Notebook: a 64-residue minibinder against a START-like domain protein from Bacteroidota

The target was a START-like domain-containing protein from Bacteroidota; the sequence used may be one domain of a longer protein. The binder was a small designed protein. All structures and all binding outcomes below were computed, not measured, and whether any of these designs really binds is unknown.

Target sequence: MKGSGRNERKVELEYQVNTSPGVLFKRLSTPSGLSEWFANDVNLAGNVFTFMWDGDSKKAELVDKKENKFVRFRWISDKNEAQHHFAFKVTRDELTGEVSLTVTEEINEEEDIDEVISLWNYQIGELKRLIGA

Starting binder sequence: MIITIRYSDDYAYVWVETPGGEIRLELPVTKLTDAREVVIETDETYTIGQVLRLARRLARRRRQ

Computed backbone of the complex, before any changes:
Amino acid sequence: MKGSGRNERKVELEYQVNTSPGVLFKRLSTPSGLSEWFANDVNLAGNVFTFMWDGDSKKAELVDKKENKFVRFRWISDKNEAQHHFAFKVTRDELTGEVSLTVTEEINEEEDIDEVISLWNYQIGELKRLIGA
Amino acid sequence: MIITIRYSDDYAYVWVETPGGEIRLELPVTKLTDAREVVIETDETYTIGQVLRLARRLARRRRQ
């Protein structure tokens, strides 16, 4: 036990996405791909992604990646708080060929779990419309 | 506490795990969301009523 008070909250969401792993992975792992659905504009410098929305921006460091399998990001915060991660994982079912996208996000104390899940549902819905899945 | 909600077309299957034990529930829903499974890990305490309301709310599609 660490001995300090903390709220450790995490969500994991699984979606069926009817497309190839490569098509899906490029939308999850590249600035151009992410700018089609996740943010209005995305810049990459070194391993730091800058995501831009109307009048707001957030930065995340790419901390781990395996082609066509997963990409893991760490939010960069100006505050002195625990570093929170989010990740996308692509899997294909060996029996059915079904492709799944798993989104994992660590939730800070200020965020409402309901609203975070609802926003991911919306954004993945937009991604699925974009790729016809 | 770990709350797992898995959706079929007609039901939400809910599994709640705590240090004190685990509970499995199911409830009828009409699934309108894209998510097939939601897992929430939290140190907050939810009552069974709160978990069921959450499962029902998350089954619904977010409106534009």

The site on the target had two main parts: a strand running from Lys10 to Gln16, and a helix contributing Ile113, Asp114, Ile117, Ser118, Asn121, Gly125 and Lys128. The loop at Asn7 to Arg9 bordered the strand, and Glu98 and Ser100 lay on another strand nearby. The surface was therefore mixed, with acids at Glu12, Glu14, Glu98 and Asp114, bases at Lys10, Arg9 and Lys128, and a greasy patch around Ile113 and Ile117.

In the starting model, the binder's fourth strand paired with the target strand through backbone hydrogen bonds: Arg36 and Glu37 to target Glu14, Val39 to Glu12, and Glu41 to Lys10. Binder Ile40 and Leu58 covered the greasy patch. Salt bridges joined binder Asp34 to Lys128, Arg36 to Glu98, Glu44 to Arg9 and Arg57 to Asp114. Each variant below was built on the incumbent, the best design at that point.

1. Ala35→Val was applied to the binder, in the loop just before strand 4, and predicted binding went up. Ala35 had rested against target Tyr15, and Val35 did the same, while neighbouring Asp34 lost its own touch on that tyrosine. The likely reason is size: valine offers more nonpolar surface to the aromatic ring than alanine does. The variant became the incumbent.

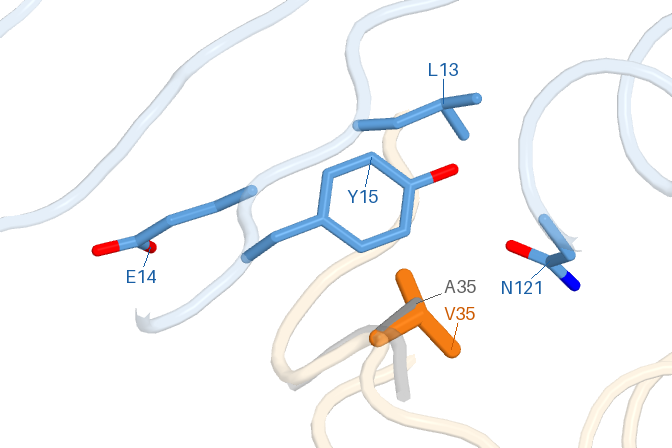
Ala35→Val near target Leu13, Glu14, Tyr15 and Asn121, with the old side chain gray, the new one orange and the target's residues blue. Here and below, any dashes link polar atoms that lie close in one sampled model; the text follows the consensus of the predictions, so the two can differ.

2. Glu37→Arg changed a strand 4 residue facing the target's acids. Compared with the incumbent, this variant was expected to bind the target more tightly. Glu37 had placed a negative charge close to target Glu14. Arg37 kept the backbone hydrogen bonding to Glu14 and added salt bridges to both Glu12 and Glu14. Swapping a repelling charge for an attracting one probably accounts for the gain. The replacement was carried forward.

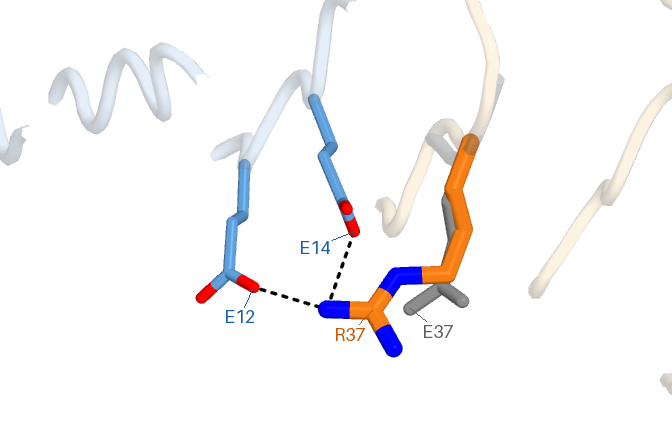
Glu37→Arg beside target Glu12 and Glu14.

3. Asp43→Asn removed a charge from the loop after strand 4. With this replacement, the complex was predicted to form as readily as before, so the incumbent stayed. Asp43 had only grazed target Asn7, Glu8 and Arg9, and Asn43 kept just a light touch on Arg9. Elsewhere, Val35 lost contact with Asn121 and Leu54 with Asp114. The slight involvement of residue 43 may explain why its charge mattered little.

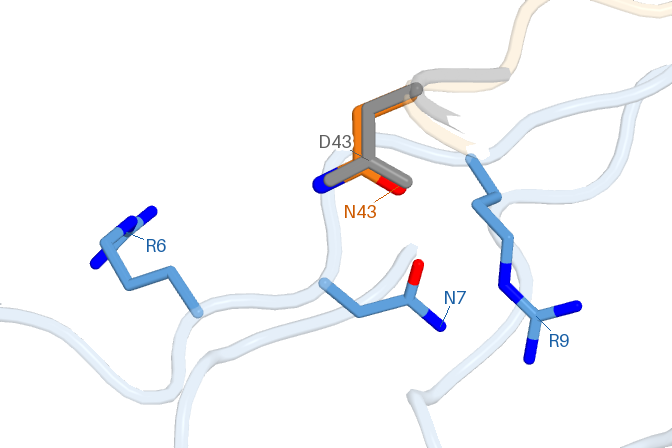
Asp43→Asn near target Arg6, Asn7 and Arg9.

4. Val16→Leu/Val39→Ile paired a strand 2 replacement with one in strand 4, and predicted binding stayed flat. Residue 16 had no lasting contact with the target before or after. Ile39 kept the backbone hydrogen bonding to target Glu12 and also rested its side chain there, while binder Glu41 gained a salt bridge with Lys10. These extra contacts brought no predicted benefit, and the contacts do not show why. The incumbent was kept.

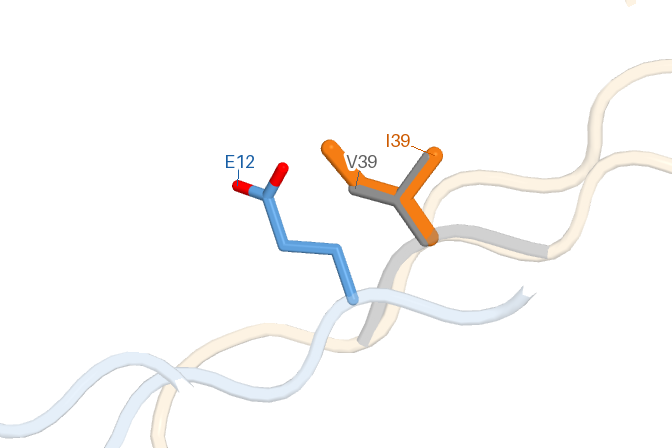
Val39→Ile, one of this variant's two replacements, beside target Glu12.

5. Val39→Ile/Leu58→Ile combined the same strand 4 replacement with one on helix 1. One would have expected this variant to bind the target just as tightly as the incumbent, which was retained. Ile39 again added side-chain contact with target Glu12, and Ile58 still covered Ile117. Val35 also reached Leu13, and Arg61 gained a hydrogen bond to Ser118. Leucine and isoleucine are similar in size and greasiness, which may be why the helix contact survived.

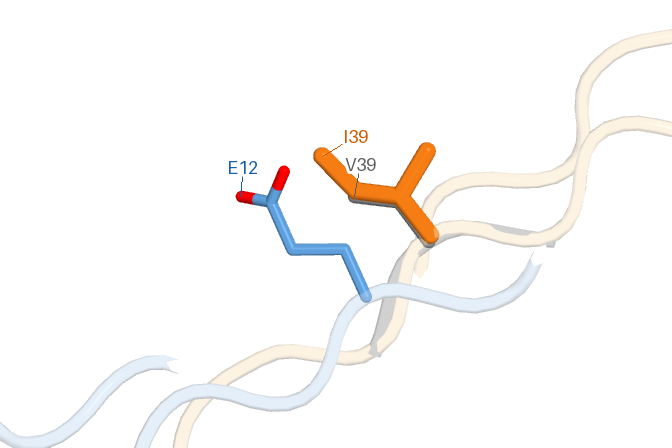
Val39→Ile, shown from the paired variant, beside target Glu12.

6. Asp43→Thr returned to the loop after strand 4. Once the binder underwent this replacement, its complex with the target was predicted to form as readily, and the incumbent did not change. Thr43 brushed only target Glu8, where Asp43 had lightly touched Asn7, Glu8 and Arg9. As with asparagine, the side chain probably did too little at this edge for its loss of charge to count.

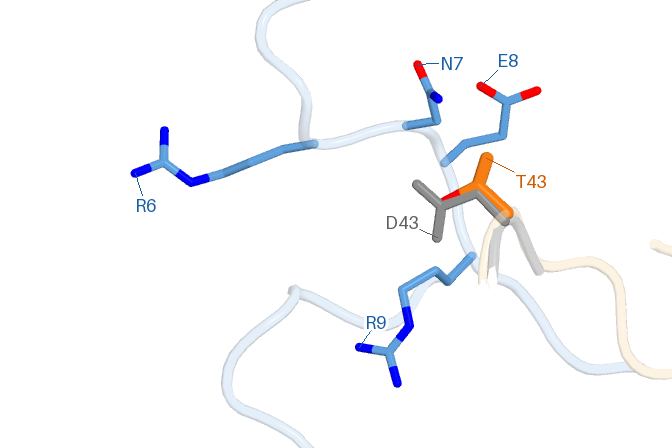
Asp43→Thr near target Arg6, Asn7, Glu8 and Arg9.

7. Glu41→Lys/Leu58→Ala reversed a charge on strand 4 and shortened a helix 1 side chain. Predicted binding stayed flat, and neither replacement was carried forward. Lys41 kept both the backbone pairing and the side-chain contact with target Lys10, despite the like charges. Ala58 lost Leu58's contact with Ile117, though its backbone hydrogen-bonded to Asn121. Val35 exchanged Asn121 for Leu13. The contacts do not explain the even result, and opposing effects of the two replacements cannot be ruled out.

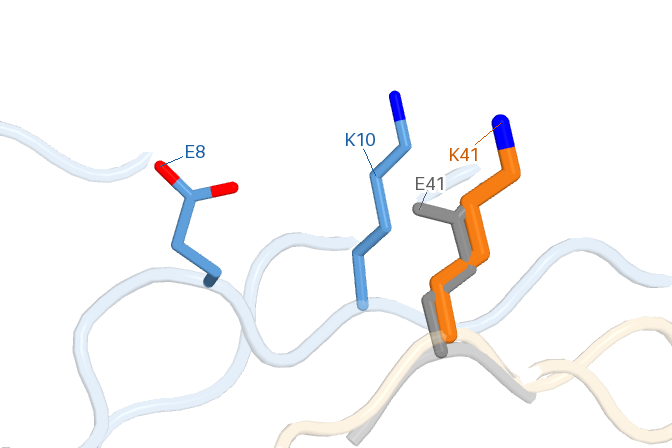
Glu41→Lys, one of this variant's two replacements, near target Glu8 and Lys10.

8. Leu58→Ile tested the helix 1 position alone. Compared with the incumbent, the variant was expected to bind the target just as tightly, so the incumbent stood. Ile58 still lay against target Ile117, and its backbone gained a hydrogen bond to Asn121. The two side chains are equally nonpolar and nearly the same size, a plausible reason for the match.

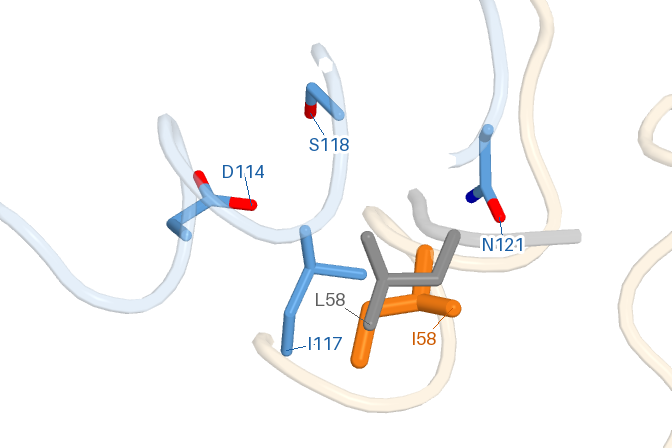
Leu58→Ile near target Asp114, Ile117, Ser118 and Asn121.

9. Arg37→Trp put a large aromatic side chain in place of the arginine gained earlier. With it, the complex was predicted to form far less readily, and Arg37 was kept. Trp37 lay against target Glu12 and Glu14, retained the backbone pairing and gained a further hydrogen bond to Glu14, but both salt bridges were gone. A neutral ring probably cannot replace a positive charge between two acids, whatever contact it makes.

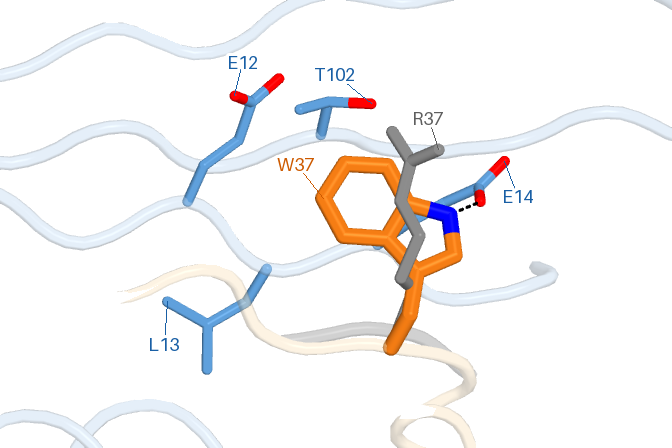
Arg37→Trp near target Glu12, Leu13, Glu14 and Thr102.

10. Val38→Ile/Val39→Ile enlarged two neighbouring strand 4 residues, and predicted binding went up. Val38 had touched target Leu13; Ile38 touched both Leu13 and Ile117. Ile39 kept its backbone hydrogen bonding to Glu12 and added side-chain contact there. Greater nonpolar coverage is a likely contributor. Val39→Ile had been neutral in two earlier pairings, but Val38→Ile was never tried alone, so the gain belongs to the pair. Both replacements entered the incumbent.

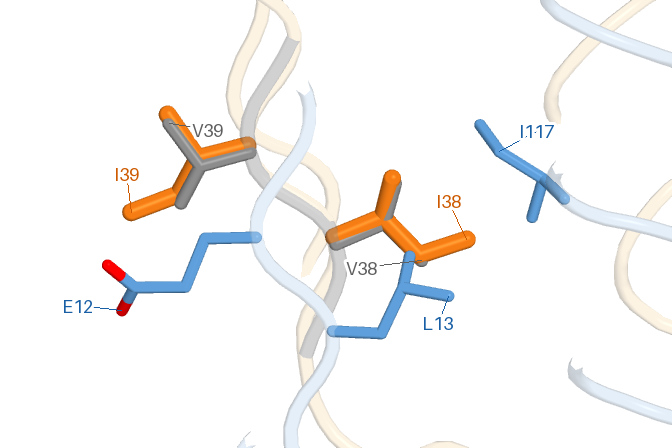
Val38→Ile and Val39→Ile near target Glu12, Leu13 and Ile117.

11. Ile23→Thr placed a polar residue in strand 3, away from the interface. One would have expected this variant to bind the target just as tightly as the incumbent, which was kept. Neither Ile23 nor Thr23 had a lasting contact with the target. That distance is the probable reason for the flat result, which says nothing about whether threonine suits the binder's own fold.

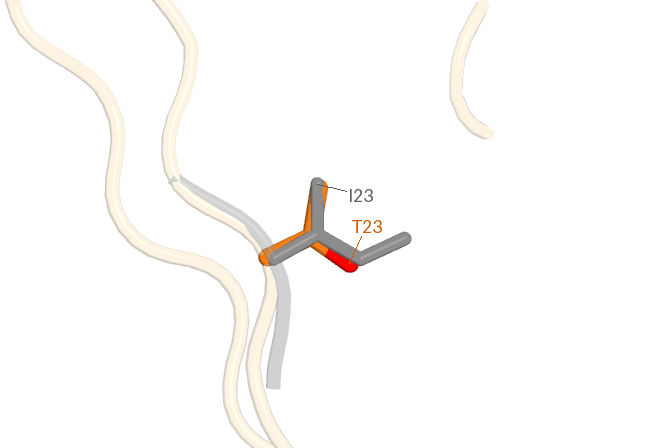
Ile23→Thr, with no target residue close enough to be drawn.

12. Leu58→Ile/Arg62→Leu changed helix 1 and the loop following it. If the binder underwent both, its complex with the target was predicted to form far less readily; the incumbent stayed. Ile58 touched target Asp114 and Ile117, but its backbone hydrogen bond to Asn121 was lost. Leu62 moved from Ser118 to Asn121. Arg61 gained a salt bridge with Asp114, while Val35, Arg36 and Ile38 each lost a contact. A greasy leucine against polar Asn121 may be a poor match, but the pair does not isolate it.

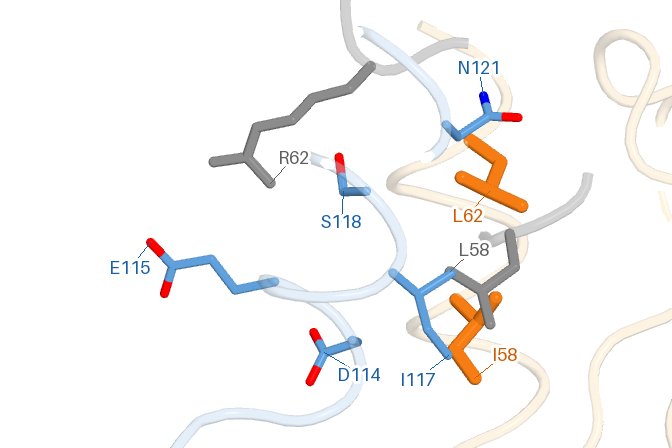
Leu58→Ile and Arg62→Leu near target Asp114, Glu115, Ile117, Ser118 and Asn121.

13. Asp34→Thr/Arg62→Leu altered two loop residues, and predicted binding went down. Neither was carried forward. Asp34 had formed a salt bridge with target Lys128; Thr34 only skimmed Tyr15, Gln16 and Lys128. Leu62 left Ser118 for Ile117 and Asn121, with a backbone hydrogen bond to the latter. Thr33 and Val35 lost Asn121, and Ile38 lost Leu13. The missing charge pair at Lys128 is one plausible cost, but the two replacements cannot be separated here.

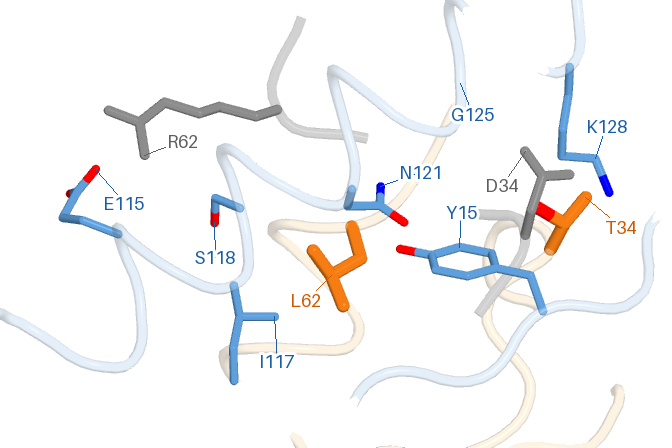
Asp34→Thr and Arg62→Leu near target Tyr15, Glu115, Ile117, Ser118, Asn121, Gly125 and Lys128.

14. Arg62→Leu was then applied alone. Compared with the incumbent, this variant was expected to bind the target more weakly, so Arg62 remained. Leu62 again gave up target Ser118 for Asn121. Thr33 and Val35 lost contact with Asn121, and Ile38 with Leu13. The likely problem is polarity: leucine brings neither charge nor hydrogen-bonding ability to a polar stretch of the target helix.

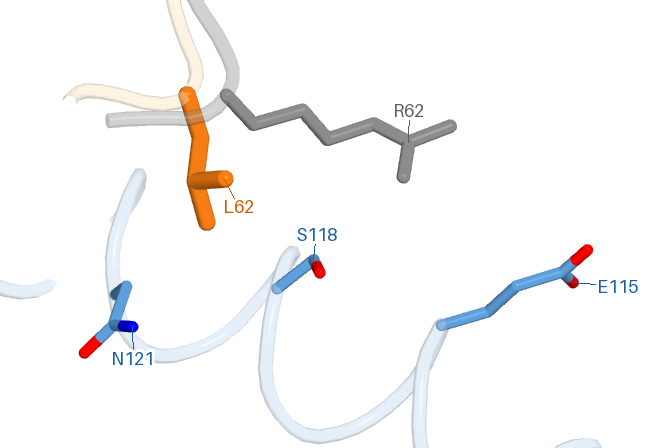
Arg62→Leu near target Glu115, Ser118 and Asn121.

15. Asp34→Thr/Leu58→Ile joined a loop replacement to one on helix 1. With both in place, the complex was predicted to form less readily, and the incumbent was unchanged. Thr34 still touched target Lys128 but had no salt bridge. Ile58 kept Ile117 and lost the backbone hydrogen bond to Asn121. Since Leu58→Ile alone had been neutral on an earlier incumbent, losing the charge pair at Lys128 is the likelier cause, though this is not isolated.

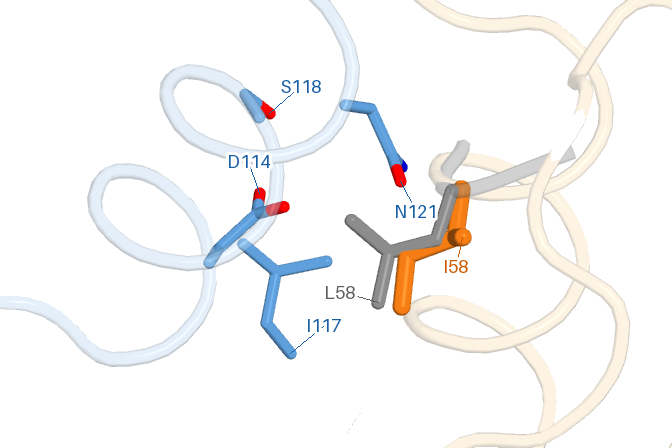
Leu58→Ile, one of this variant's two replacements, near target Asp114, Ile117, Ser118 and Asn121.

16. Gly20→Ala/Arg62→Leu added a distant loop replacement to the leucine already tried, and predicted binding went down sharply. The incumbent stayed. Residue 20 had no lasting target contact in either form. Leu62 once more exchanged target Ser118 for Asn121, while Val35, Ile38 and Glu44 lost contacts with Asn121, Leu13 and Arg9. Leucine at 62 was unfavourable alone, but the contacts do not explain why this pair fared so badly.

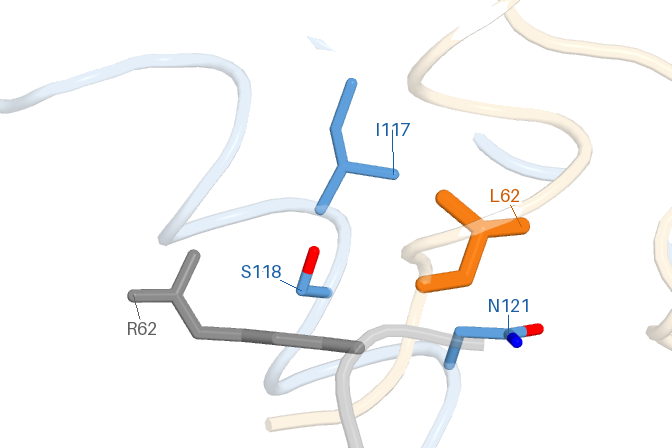
Arg62→Leu near target Ile117, Ser118 and Asn121, with the old binder laid onto the new pose.

17. Arg36→Gln/Leu54→Tyr changed strand 4 and helix 1 together. One would have expected this variant to bind the target far more weakly than the incumbent, which was retained. Arg36 had formed salt bridges with target Glu14 and Glu98 and a hydrogen bond to Ser100. Gln36 kept only the backbone pairing with Glu14 and a contact with Tyr15. Tyr54 still met Asp114. Loss of positive charge beside two acids probably hurt, but Leu54→Tyr may have contributed.

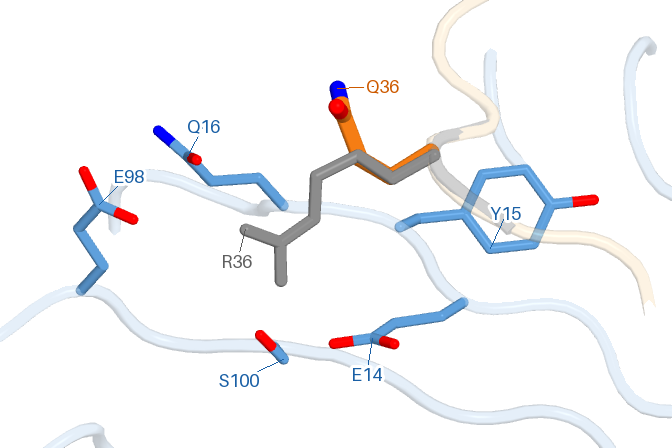
Arg36→Gln, one of this variant's two replacements, near target Glu14, Tyr15, Gln16, Glu98 and Ser100.

18. Arg63→Ala trimmed a residue near the binder's C-terminus. With this replacement, the complex was predicted to form as readily as before, and the incumbent stayed. Arg63 had made no lasting contact with the target, and Ala63 merely grazed Tyr122. Glu41 gained a salt bridge with Lys10, without visible benefit. Arg63's absence from the interface is the likely reason that its charge could be spared.

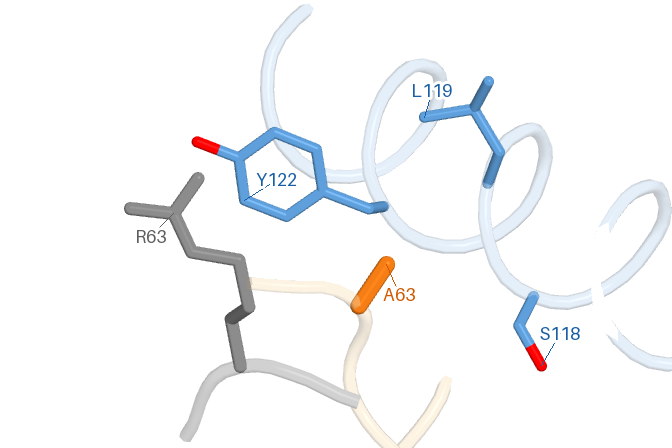
Arg63→Ala near target Ser118, Leu119 and Tyr122, with the old binder laid onto the new pose.

The best design overall was the variant from paragraph 10. It carried Ala35→Val, Glu37→Arg, Val38→Ile and Val39→Ile, and was predicted to bind far more tightly than the starting design.

Final binder sequence: MIITIRYSDDYAYVWVETPGGEIRLELPVTKLTDVRRIIIETDETYTIGQVLRLARRLARRRRQ

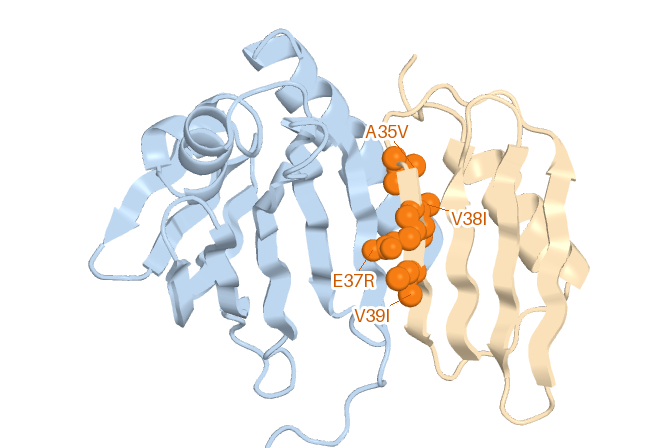
The whole final complex, with the target pale blue, the binder pale orange and the side chains that differ from the start shown as orange spheres.

What this target wants from a binder, as far as the predictions show, is a strand laid along Lys10 to Gln16 with side chains matched to each neighbour. Position 37 gave the clearest lesson: the predictions favored arginine between target Glu12 and Glu14, over both glutamate and tryptophan. Arginine at 36 also appears valuable near Glu14 and Glu98, though its only replacement came with another change.

Nonpolar bulk was favored at 35, where valine beat alanine beside Tyr15, and at 38 and 39, where two isoleucines beat two valines as a pair. At 58, facing Ile117, leucine and isoleucine were interchangeable when tested alone.

Near the far end of the target helix, the predictions favored keeping Arg62 by Ser118; leucine there was unfavourable alone and in every combination. Aspartate at 34 is probably worth keeping for its salt bridge with Lys128, although it was never tested singly. Arg57 and Glu44 made salt bridges with Asp114 and Arg9, but were never varied.

Position 43 tolerated loss of charge, and residues 23 and 63, outside the main contacts, could change without predicted cost. What to avoid is an acid or a neutral aromatic at 37, and a greasy side chain at 62. Added contacts alone were a poor guide: several variants gained them without any predicted improvement.